Antibody Fv variants against a DUF982 domain-containing protein

Target, a DUF982 domain-containing protein: MKNERWTEPVEVNLEAKGKSVVAGPFEALTLLTEGWPRTGGLSFVKARSACRAALDGRKSPEEARKCFTDAVSEMQKNPH

Starting Fv, numbered sequentially along each chain: VH: QITLKESGPTLVKPTQTLTLTCTFSGFSLTTMVLAVSWIRQPPGKALEWLASIYWTDKEAYNPSLKSRLTVTKDTSKNQVVLTMTNMDPVDTATYYCARLQFAPFDYWGQGTLVTVSS VL: DIQMTQSPSSLSTSVGDRVTITCRASQDVLVFLAWYQQKPGKAPKLLIYDAKYLQSGVASRFSGSGSGTDFTFTISSLQPEDVATYFCQQTYPHPLTFGQGTKLEIK

Here is the predicted structure of the unmutated complex.
């Protein structure tokens, strides 16, 4: 199992947790599992699956980063 | 050699509070492990998730039992503790602790049977 | 809460046969479903996660498929050591919920 850090971290602002700087797939998967505000979106699904795949060595960490940034954008465009 | 082991009383009377301790080794909640959770199984019945405690200190509870449950951790001792108040005979079950890495529950303790009777 | 319903509740078949067990979720759980094996007196053992991925160290005769609300677990060729109860679990969202189980026996 491999938790490579992303070349550029992702900033995320969550209502319950506030600002977080997410540096890799494990930290991203924690947020996506621990209480992501909108769990029915396509980007959320892809991000959770991609982060898990990166930790398994089935996808690159940067592929997971892209999916996670999409999930962050999805969350921010539709707050609530 | 990842192991988890449940400990605590095996017999409690109705209305008493149950306290169970999960002691684990081969990992810690401060490394690539998301949570340790408590799951129970009444004899011959389905598993029921009770609570989880995450490496971030976040706690999650089954809403149907939330008023009766508290989960805590002591990372330095590799322990997670479940407290369940107001025990009733219907709470008789085998209680498991289990690890959540990035698979659902990849390692489980052996379980401890708790019988609730007068 | 998402209810997980398995079919059949019990199954008796012969060594070498293909075994199929289904799990239906009351709401869309996407691909977030796991399968476990539990032998009498033992803790559950994770076999499959995210509907189709085999856990490390699990025999290749086990497989899973499905998404949304309908999921299938398959043993391609039943072995004597596969006598157990099998159950599904949805991992999205809380509360986490489990199927009632399918008891598998050999004739």
């Amino acid at each position: 199992m491999k938790n490579e850090r992303w070349t550029e971290p992702v900033e995320v602002n969550l209502e319950a947790k506030g600002k977080s700087v997410v540096a890799g797939p494990f930290e991203a998967l924690t947020l996506l599992t621990e209480g992501w505000p909108r769990t029915g979106g396509l980007s959320f699904v892809k991000a959770r699956s991609a982060c898990r795949a990166a930790l398994d060595g089935r996808k690159s960490p940067e592929e997971a980063r892209k999916c996670f940034t999409d999930a962050v954008s999805e969350m921010q465009k539709n707050p609530h | 050699q990842i192991t988890l082991k449940e400990s605590g009383p095996t017999l409690v009377k109705p209305t008493q509070t149950l306290t169970l301790t999960c002691t684990f080794s081969g990992f810690s909640l401060t490394t690539m492990v998301l949570a340790v959770s408590w799951i129970r199984q009444p004899p011959g019945k389905a598993l029921e998730w009770l609570a989880s405690i995450y490496w971030t200190d976040k706690e999650a509870y089954n809403p149907s039992l939330k008023s009766r449950l508290t989960v805590t951790k002591d990372t330095s001792k590799n322990q997670v503790v479940l407290t369940m108040t107001n025990m009733d005979p219907v709470d008789t079950a085998t209680y498991y602790c289990a690890r959540l890495q990035f698979a659902p529950f990849d390692y489980w303790g052996q379980g401890t049977l708790v019988t609730v009777s007068s | 809460d998402i209810q997980m319903t398995q079919s059949p509740s019990s199954l008796s078949t012969s060594v070498g046969d293909r075994v199929t067990i289904t799990c239906r979720a009351s709401q869309d759980v996407l691909v977030f479903l796991a399968w476990y094996q539990q032998k009498p007196g033992k803790a559950p053992k994770l076999l499959i996660y995210d509907a189709k991925y085999l856990q490390s160290g699990v025999a290749s005769r086990f497989s899973g498929s499905g998404s949304g609300t309908d999921f299938t677990f398959t043993i391609s060729s039943l072995q004597p050591e596969d006598v157990a109860t099998y159950f599904c679990q949805q991992t999205y969202p809380h509360p986490l919920t489990f199927g009632q189980g399918t008891k598998l026996e050999i004739k």

None of these antibodies has been made or tested, and all structures and outcomes are computed.

1. What happens when Y49T shortens a light-chain framework tyrosine? Prediction: the modelled interface is about as good as before. Tyr49 hydrogen-bonds to target Asp56, whereas threonine only grazes target Arg52, so that bond appears dispensable here. The starting design remains the parent, the best design so far, on which each candidate is built.

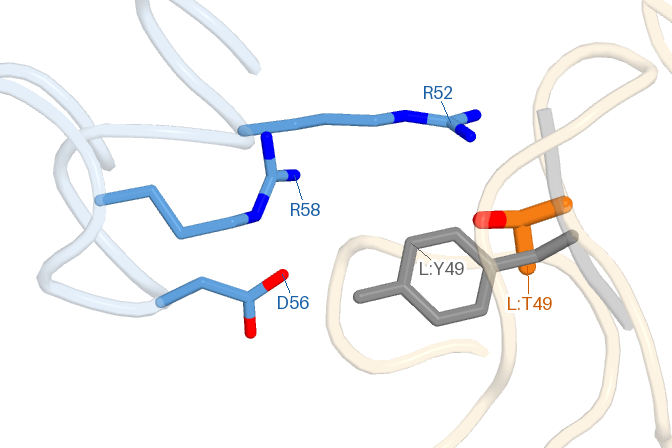
Light-chain Y49T, with the old side chain gray, the new one orange, and target Arg52, Asp56 and Arg58 blue. Only one of the repeated predictions is pictured each time, with dashes for its possible hydrogen bonds; the text follows the consensus of the predictions, so the two can differ.

2. How does heavy-chain T56Q fare together with light-chain Y49N? Prediction: the modelled interface deteriorates sharply. In the parent, Thr56 of CDR-H2 rests against target Glu34 and hydrogen-bonds to it, while Tyr49 bonds to target Asp56. The candidate cannot be placed reliably on the target, and this pair alone cannot show which change is responsible.

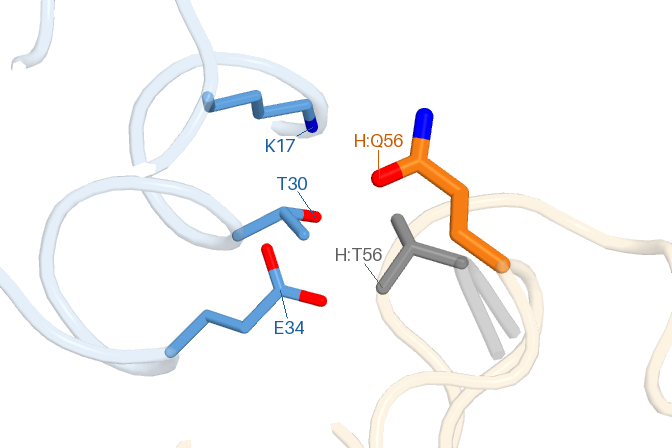
Heavy-chain T56Q laid onto the parent's pose, with target Lys17, Thr30 and Glu34.

3. What does heavy-chain V33A do in CDR-H1? Prediction: binding is expected to be weaker. Val33 only brushes target Phe26, yet with alanine no dependable binding arrangement emerges. So slight a contact does not explain the loss.

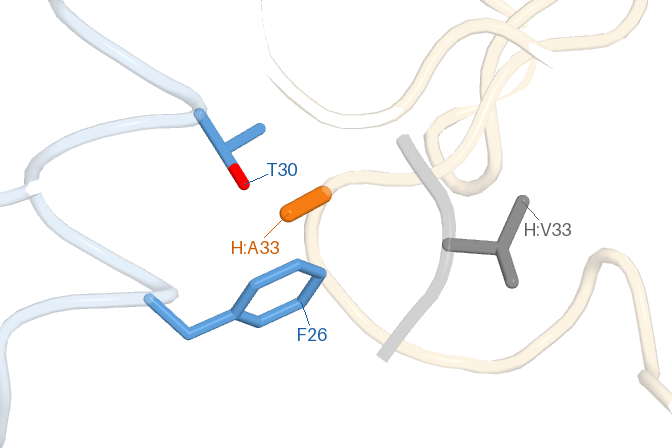
Heavy-chain V33A laid onto the parent's pose, with target Phe26 and Thr30.

4. What if light-chain Y92A removes an aromatic ring from CDR-L3? Prediction: computed binding is essentially unchanged. Tyr92 lies against target Thr39 and Phe44, whereas Ala92 makes a backbone hydrogen bond to target Arg48, perhaps compensating for the ring. Light-chain Asp50 also stops packing against target Arg52. The parent keeps its tyrosine.

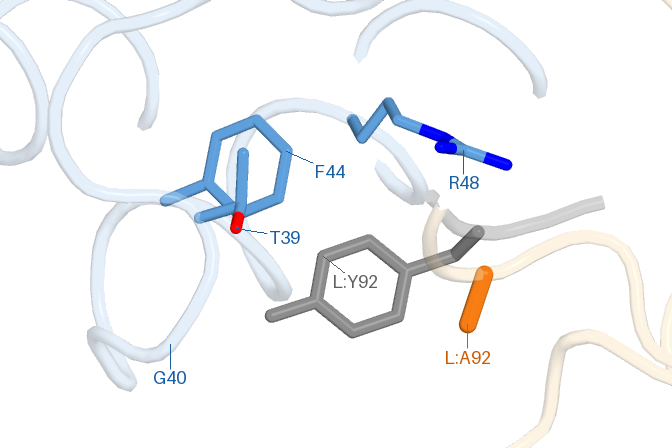
Light-chain Y92A, with target Thr39, Phe44 and Arg48.

5. How does heavy-chain T56Q behave alone? Prediction: the modelled interface deteriorates. No reliable pose is found, possibly because the longer, more flexible glutamine cannot reproduce threonine's fit beside target Glu34. Candidate 2 falls further, suggesting that light-chain Y49N adds a cost in that pair.

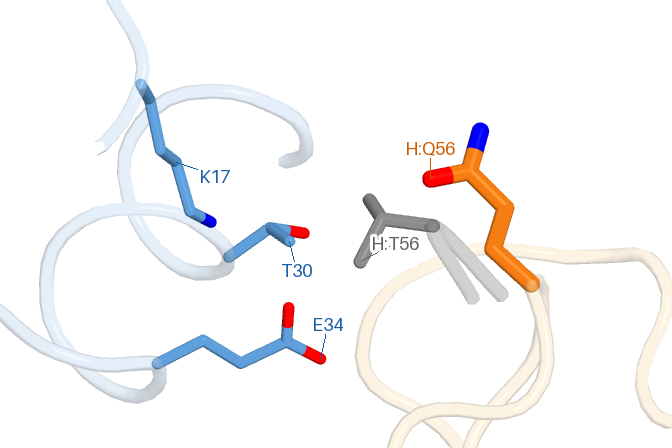
Heavy-chain T56Q, with target Lys17, Thr30 and Glu34.

6. What follows when light-chain F32R puts a charge in CDR-L1? Prediction: modelled binding is weaker. Phe32 packs against target Val45 and Arg48, while the arginine candidate has no settled position. A positive side chain probably sits poorly beside a hydrophobic valine and another arginine.

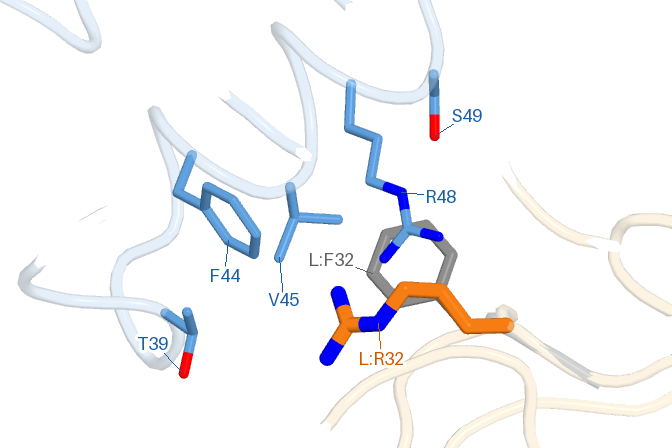
Light-chain F32R laid onto the parent's pose, with target Phe44, Val45 and Arg48.

7. How does a larger side chain fare in heavy-chain V33W? Prediction: binding is expected to be much weaker. Valine's faint contact with target Phe26 gives way to a complex that cannot be modelled with confidence. Since alanine also loses ground, this parent may favor valine's size or its influence on loop shape.

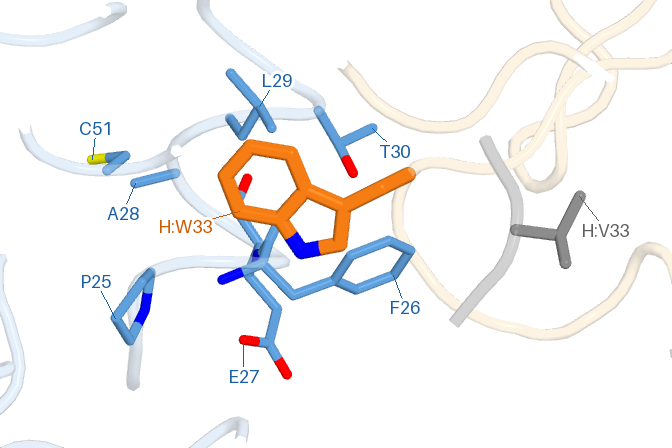
Heavy-chain V33W laid onto the parent's pose, with target Phe26, Leu29 and Thr30.

8. What about heavy-chain T31N, a polar exchange in CDR-H1? Prediction: the modelled interface deteriorates. Thr31 scarcely reaches target Phe26, and asparagine leaves the antibody's placement uncertain. The contacts offer no clear reason.

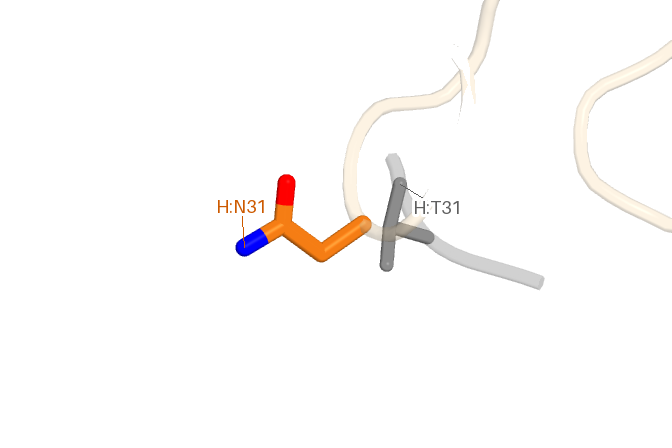
Heavy-chain T31N, with no target residue near enough to draw.

9. What is the effect of light-chain L30V in CDR-L1? Prediction: modelled binding holds level. Both leucine and valine pack against target Val45, so the shorter hydrophobic side chain seems sufficient. Light-chain Asp50 again loses its packing against target Arg52, and the parent stays the same.

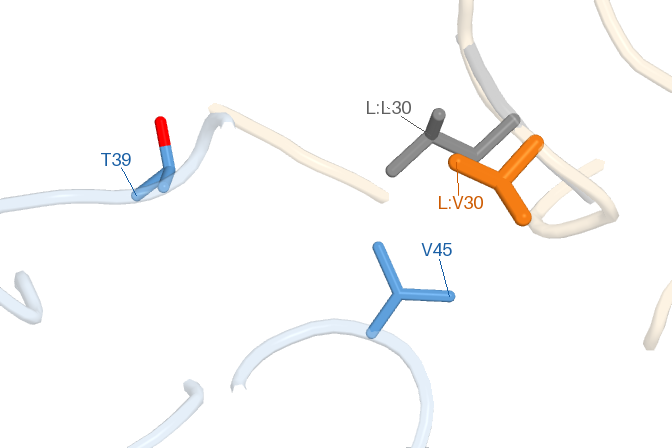
Light-chain L30V, with target Thr39 and Val45.

10. How do heavy-chain K58H in CDR-H2 and A103W in CDR-H3 combine? Prediction: computed binding hardly moves. His58 still lies against target Glu34 but lacks lysine's hydrogen bond to its backbone. Where Ala103 only skims target Arg52, Trp103 makes a backbone hydrogen bond to it and packs against target Leu29 and Arg48. Heavy-chain Phe102 gains target Leu29 but loses its own bond to Arg52 and its contact with Asp56. Gains and losses may cancel, and neither change is kept.

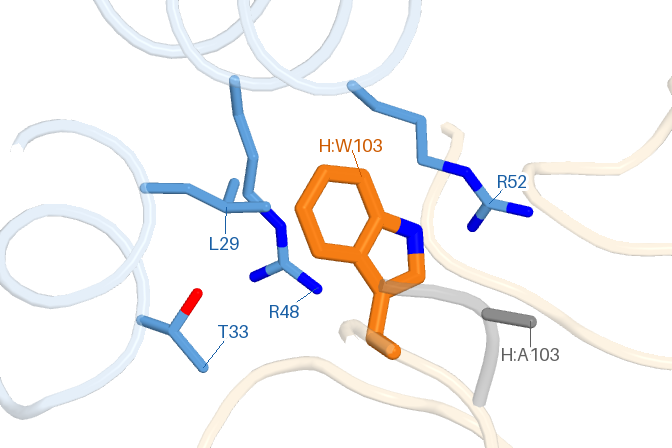
Heavy-chain A103W, with target Leu29, Thr33, Arg48 and Arg52.

11. What if heavy-chain A103G removes that side chain altogether? Prediction: the modelled interface improves. Glycine makes no lasting contact, but neighboring Phe102 gains packing against target Phe26 and Leu29 and a backbone hydrogen bond to target Arg48. Heavy-chain Leu34 gives up those two hydrophobic partners, and heavy-chain Gln101 leaves target Met1. Glycine's backbone freedom may let CDR-H3 seat its phenylalanine better. A103G is carried forward.

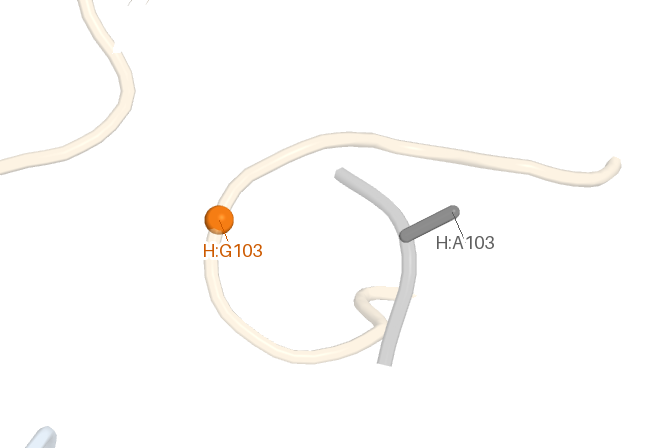
Heavy-chain A103G, with the old antibody laid onto the new pose and no target residue near enough to draw.

12. What does glycine do in light-chain F32G? Prediction: modelled binding is far weaker. The ring that covers target Val45 and Arg48 is gone, and no trustworthy pose remains. Together with F32R, this suggests that the site needs a large nonpolar surface.

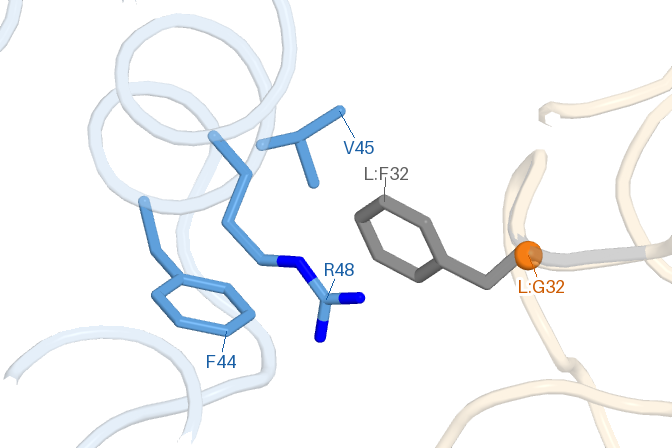
Light-chain F32G laid onto the parent's pose, with target Phe44, Val45 and Arg48.

13. How does heavy-chain T56N, an amide shorter than glutamine, fare? Prediction: the modelled interface deteriorates severely. Thr56 hydrogen-bonds to target Glu34 in the parent, while the candidate finds no convincing placement. Both amides can donate hydrogen bonds, so threonine's compact, branched shape may be what matters.

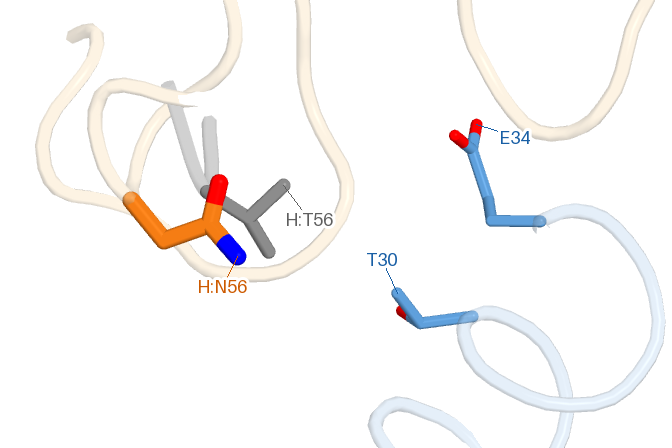
Heavy-chain T56N, with target Thr30 and Glu34.

14. What happens when light-chain Y92L exchanges a ring for an aliphatic side chain? Prediction: binding is expected to be stronger. In this parent Tyr92 touches target Thr39, Phe44 and Arg48, and leucine keeps only Phe44. At target Glu34, heavy-chain Tyr54 takes over hydrogen bonding from Thr56, and Lys58 loses its packing. Leucine may suit the hydrophobic Phe44 while letting the antibody settle differently. Y92L joins the parent.

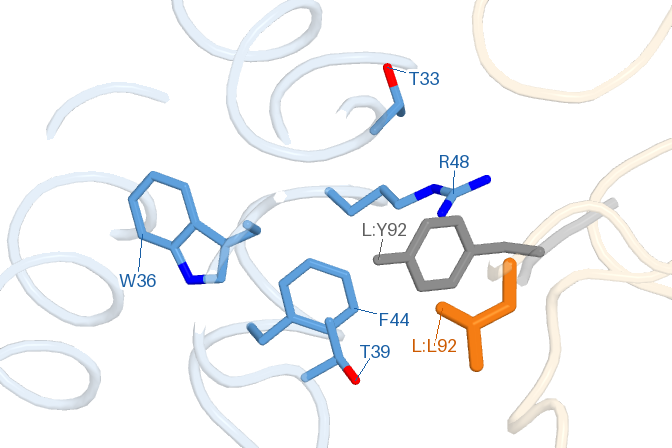
Light-chain Y92L, with target Thr39, Phe44 and Arg48.

15. What does heavy-chain G103N do to CDR-H3? Prediction: computed binding is much weaker. Glycine grazes target Arg48, and asparagine only brushes target Arg52 and Asp56. Heavy-chain Leu34 returns to target Phe26 and Leu29, heavy-chain Phe102 loses target Thr33, and the bond to target Glu34 reverts from heavy-chain Tyr54 to Thr56. Asparagine seems to undo the arrangement glycine allows, without tryptophan's compensating packing.

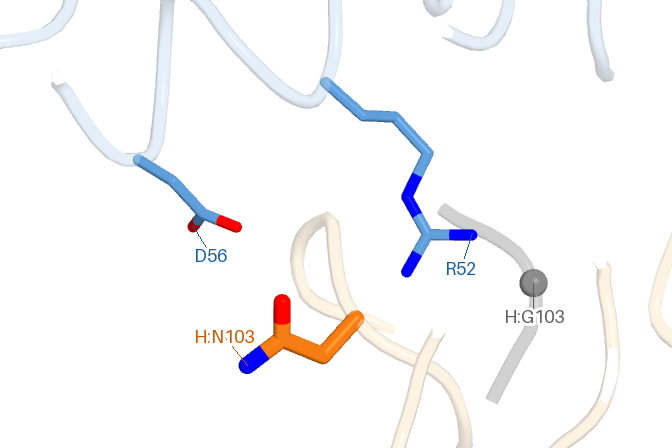
Heavy-chain G103N, with the old antibody laid onto the new pose beside target Arg52 and Asp56.

16. How does heavy-chain P104Y in CDR-H3 pair with light-chain Y49V? Prediction: the modelled interface deteriorates. Tyr104 hydrogen-bonds to target Arg52, which proline hardly reaches. However, Tyr49 in this parent packs against that arginine and bonds to target Asp56 and Arg58, while valine retains only a glancing contact with Arg52. That loss may outweigh the gain, though neither change is isolated.

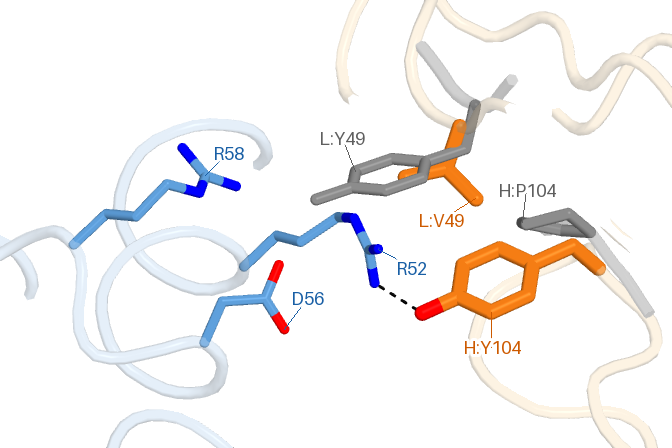
Light-chain Y49V and heavy-chain P104Y, with target Arg52, Asp56 and Arg58.

17. What comes of combining heavy-chain V33A with light-chain L30Y? Prediction: modelled binding is much stronger. Ala33 packs against target Phe26 and Thr30, where valine only grazes Phe26. Tyr30 keeps leucine's contact with target Val45 and trades Phe44 for Gly40, hydrogen-bonding to its backbone. On the heavy chain, Met32 moves from target Met1 and Asn3 to Glu27, Trp55 bonds to target Glu34, and Phe102 reaches target Met1. Alanine may let CDR-H1 sit closer while tyrosine anchors a target loop. Neither earns sole credit, and V33A alone is unfavorable in the starting design. Both changes are kept.

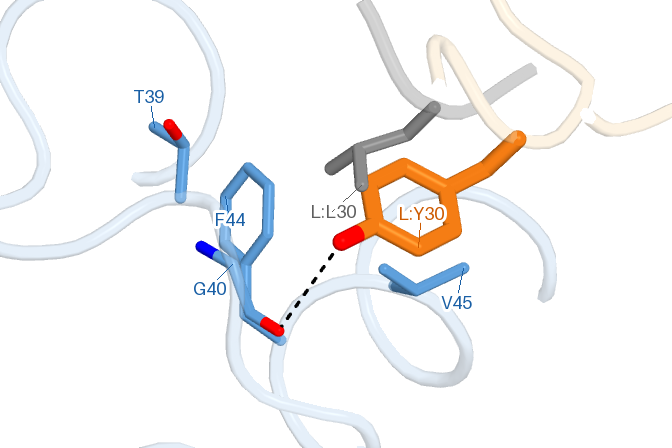
Light-chain L30Y, with target Gly40, Phe44 and Val45.

18. What if heavy-chain P104L replaces the CDR-H3 proline? Prediction: the modelled interface is neither clearly better nor worse. Proline has no persistent contact in this parent, and leucine merely skims target Arg52. Heavy-chain Phe102 loses target Met1 at little apparent cost. The parent is retained.

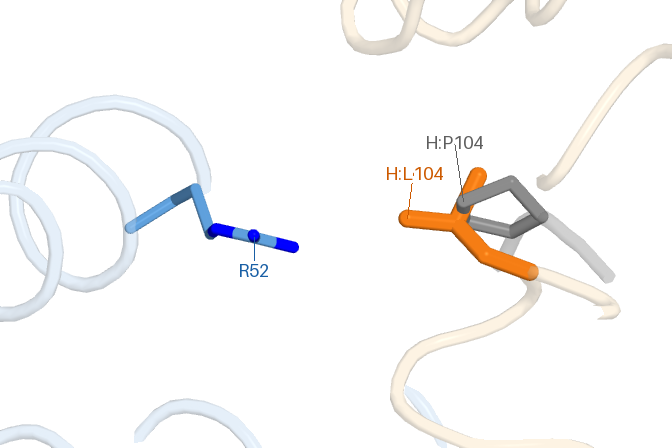
Heavy-chain P104L, with target Arg52.

Candidate 17 is the best design, with predicted binding far stronger than the start and a confidently modelled interface. It carries heavy-chain V33A and A103G and light-chain L30Y and Y92L.

Its sequence: VH: QITLKESGPTLVKPTQTLTLTCTFSGFSLTTMALAVSWIRQPPGKALEWLASIYWTDKEAYNPSLKSRLTVTKDTSKNQVVLTMTNMDPVDTATYYCARLQFGPFDYWGQGTLVTVSS VL: DIQMTQSPSSLSTSVGDRVTITCRASQDVYVFLAWYQQKPGKAPKLLIYDAKYLQSGVASRFSGSGSGTDFTFTISSLQPEDVATYFCQQTLPHPLTFGQGTKLEIK

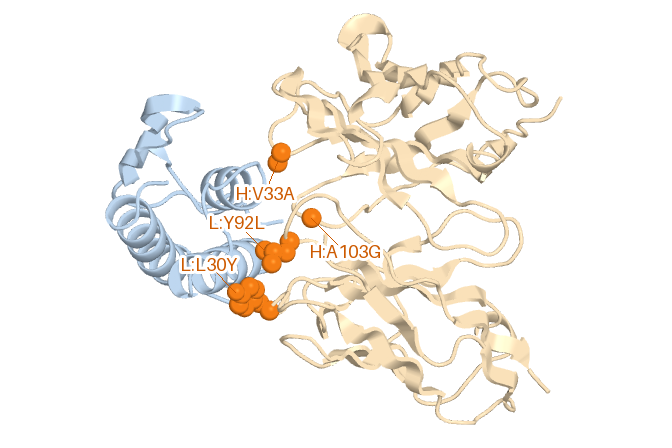
The whole final complex, with the target pale blue, the antibody pale orange and side chains that differ from the start as orange spheres.

The predictions favor nonpolar cover around target Phe26, Leu29 and Thr30, supplied by heavy-chain Met32, Ala33 and Phe102, with flexible Gly103 beside the phenylalanine. Ala33 is supported only in a design that also has light-chain Tyr30. Target Glu34 suits aromatic hydrogen-bond donors, here heavy-chain Tyr54 and Trp55.

On the light chain, the predictions favor aromatic Phe32 over target Val45 and Arg48, aliphatic Leu92 against target Phe44, and Tyr30 reaching the backbone of target Gly40. Hydroxyl-bearing Thr91, Tyr49 and Tyr53 bond to target Arg48, Asp56 and Arg58 respectively, although the starting design tolerates threonine at 49.

The predictions disfavor arginine or glycine at light-chain 32 and, on the heavy chain, asparagine at 31 or 103, tryptophan at 33, and either amide in place of Thr56. Several of these positions make little direct contact, so a sparse contact is no guarantee that a residue can be changed freely.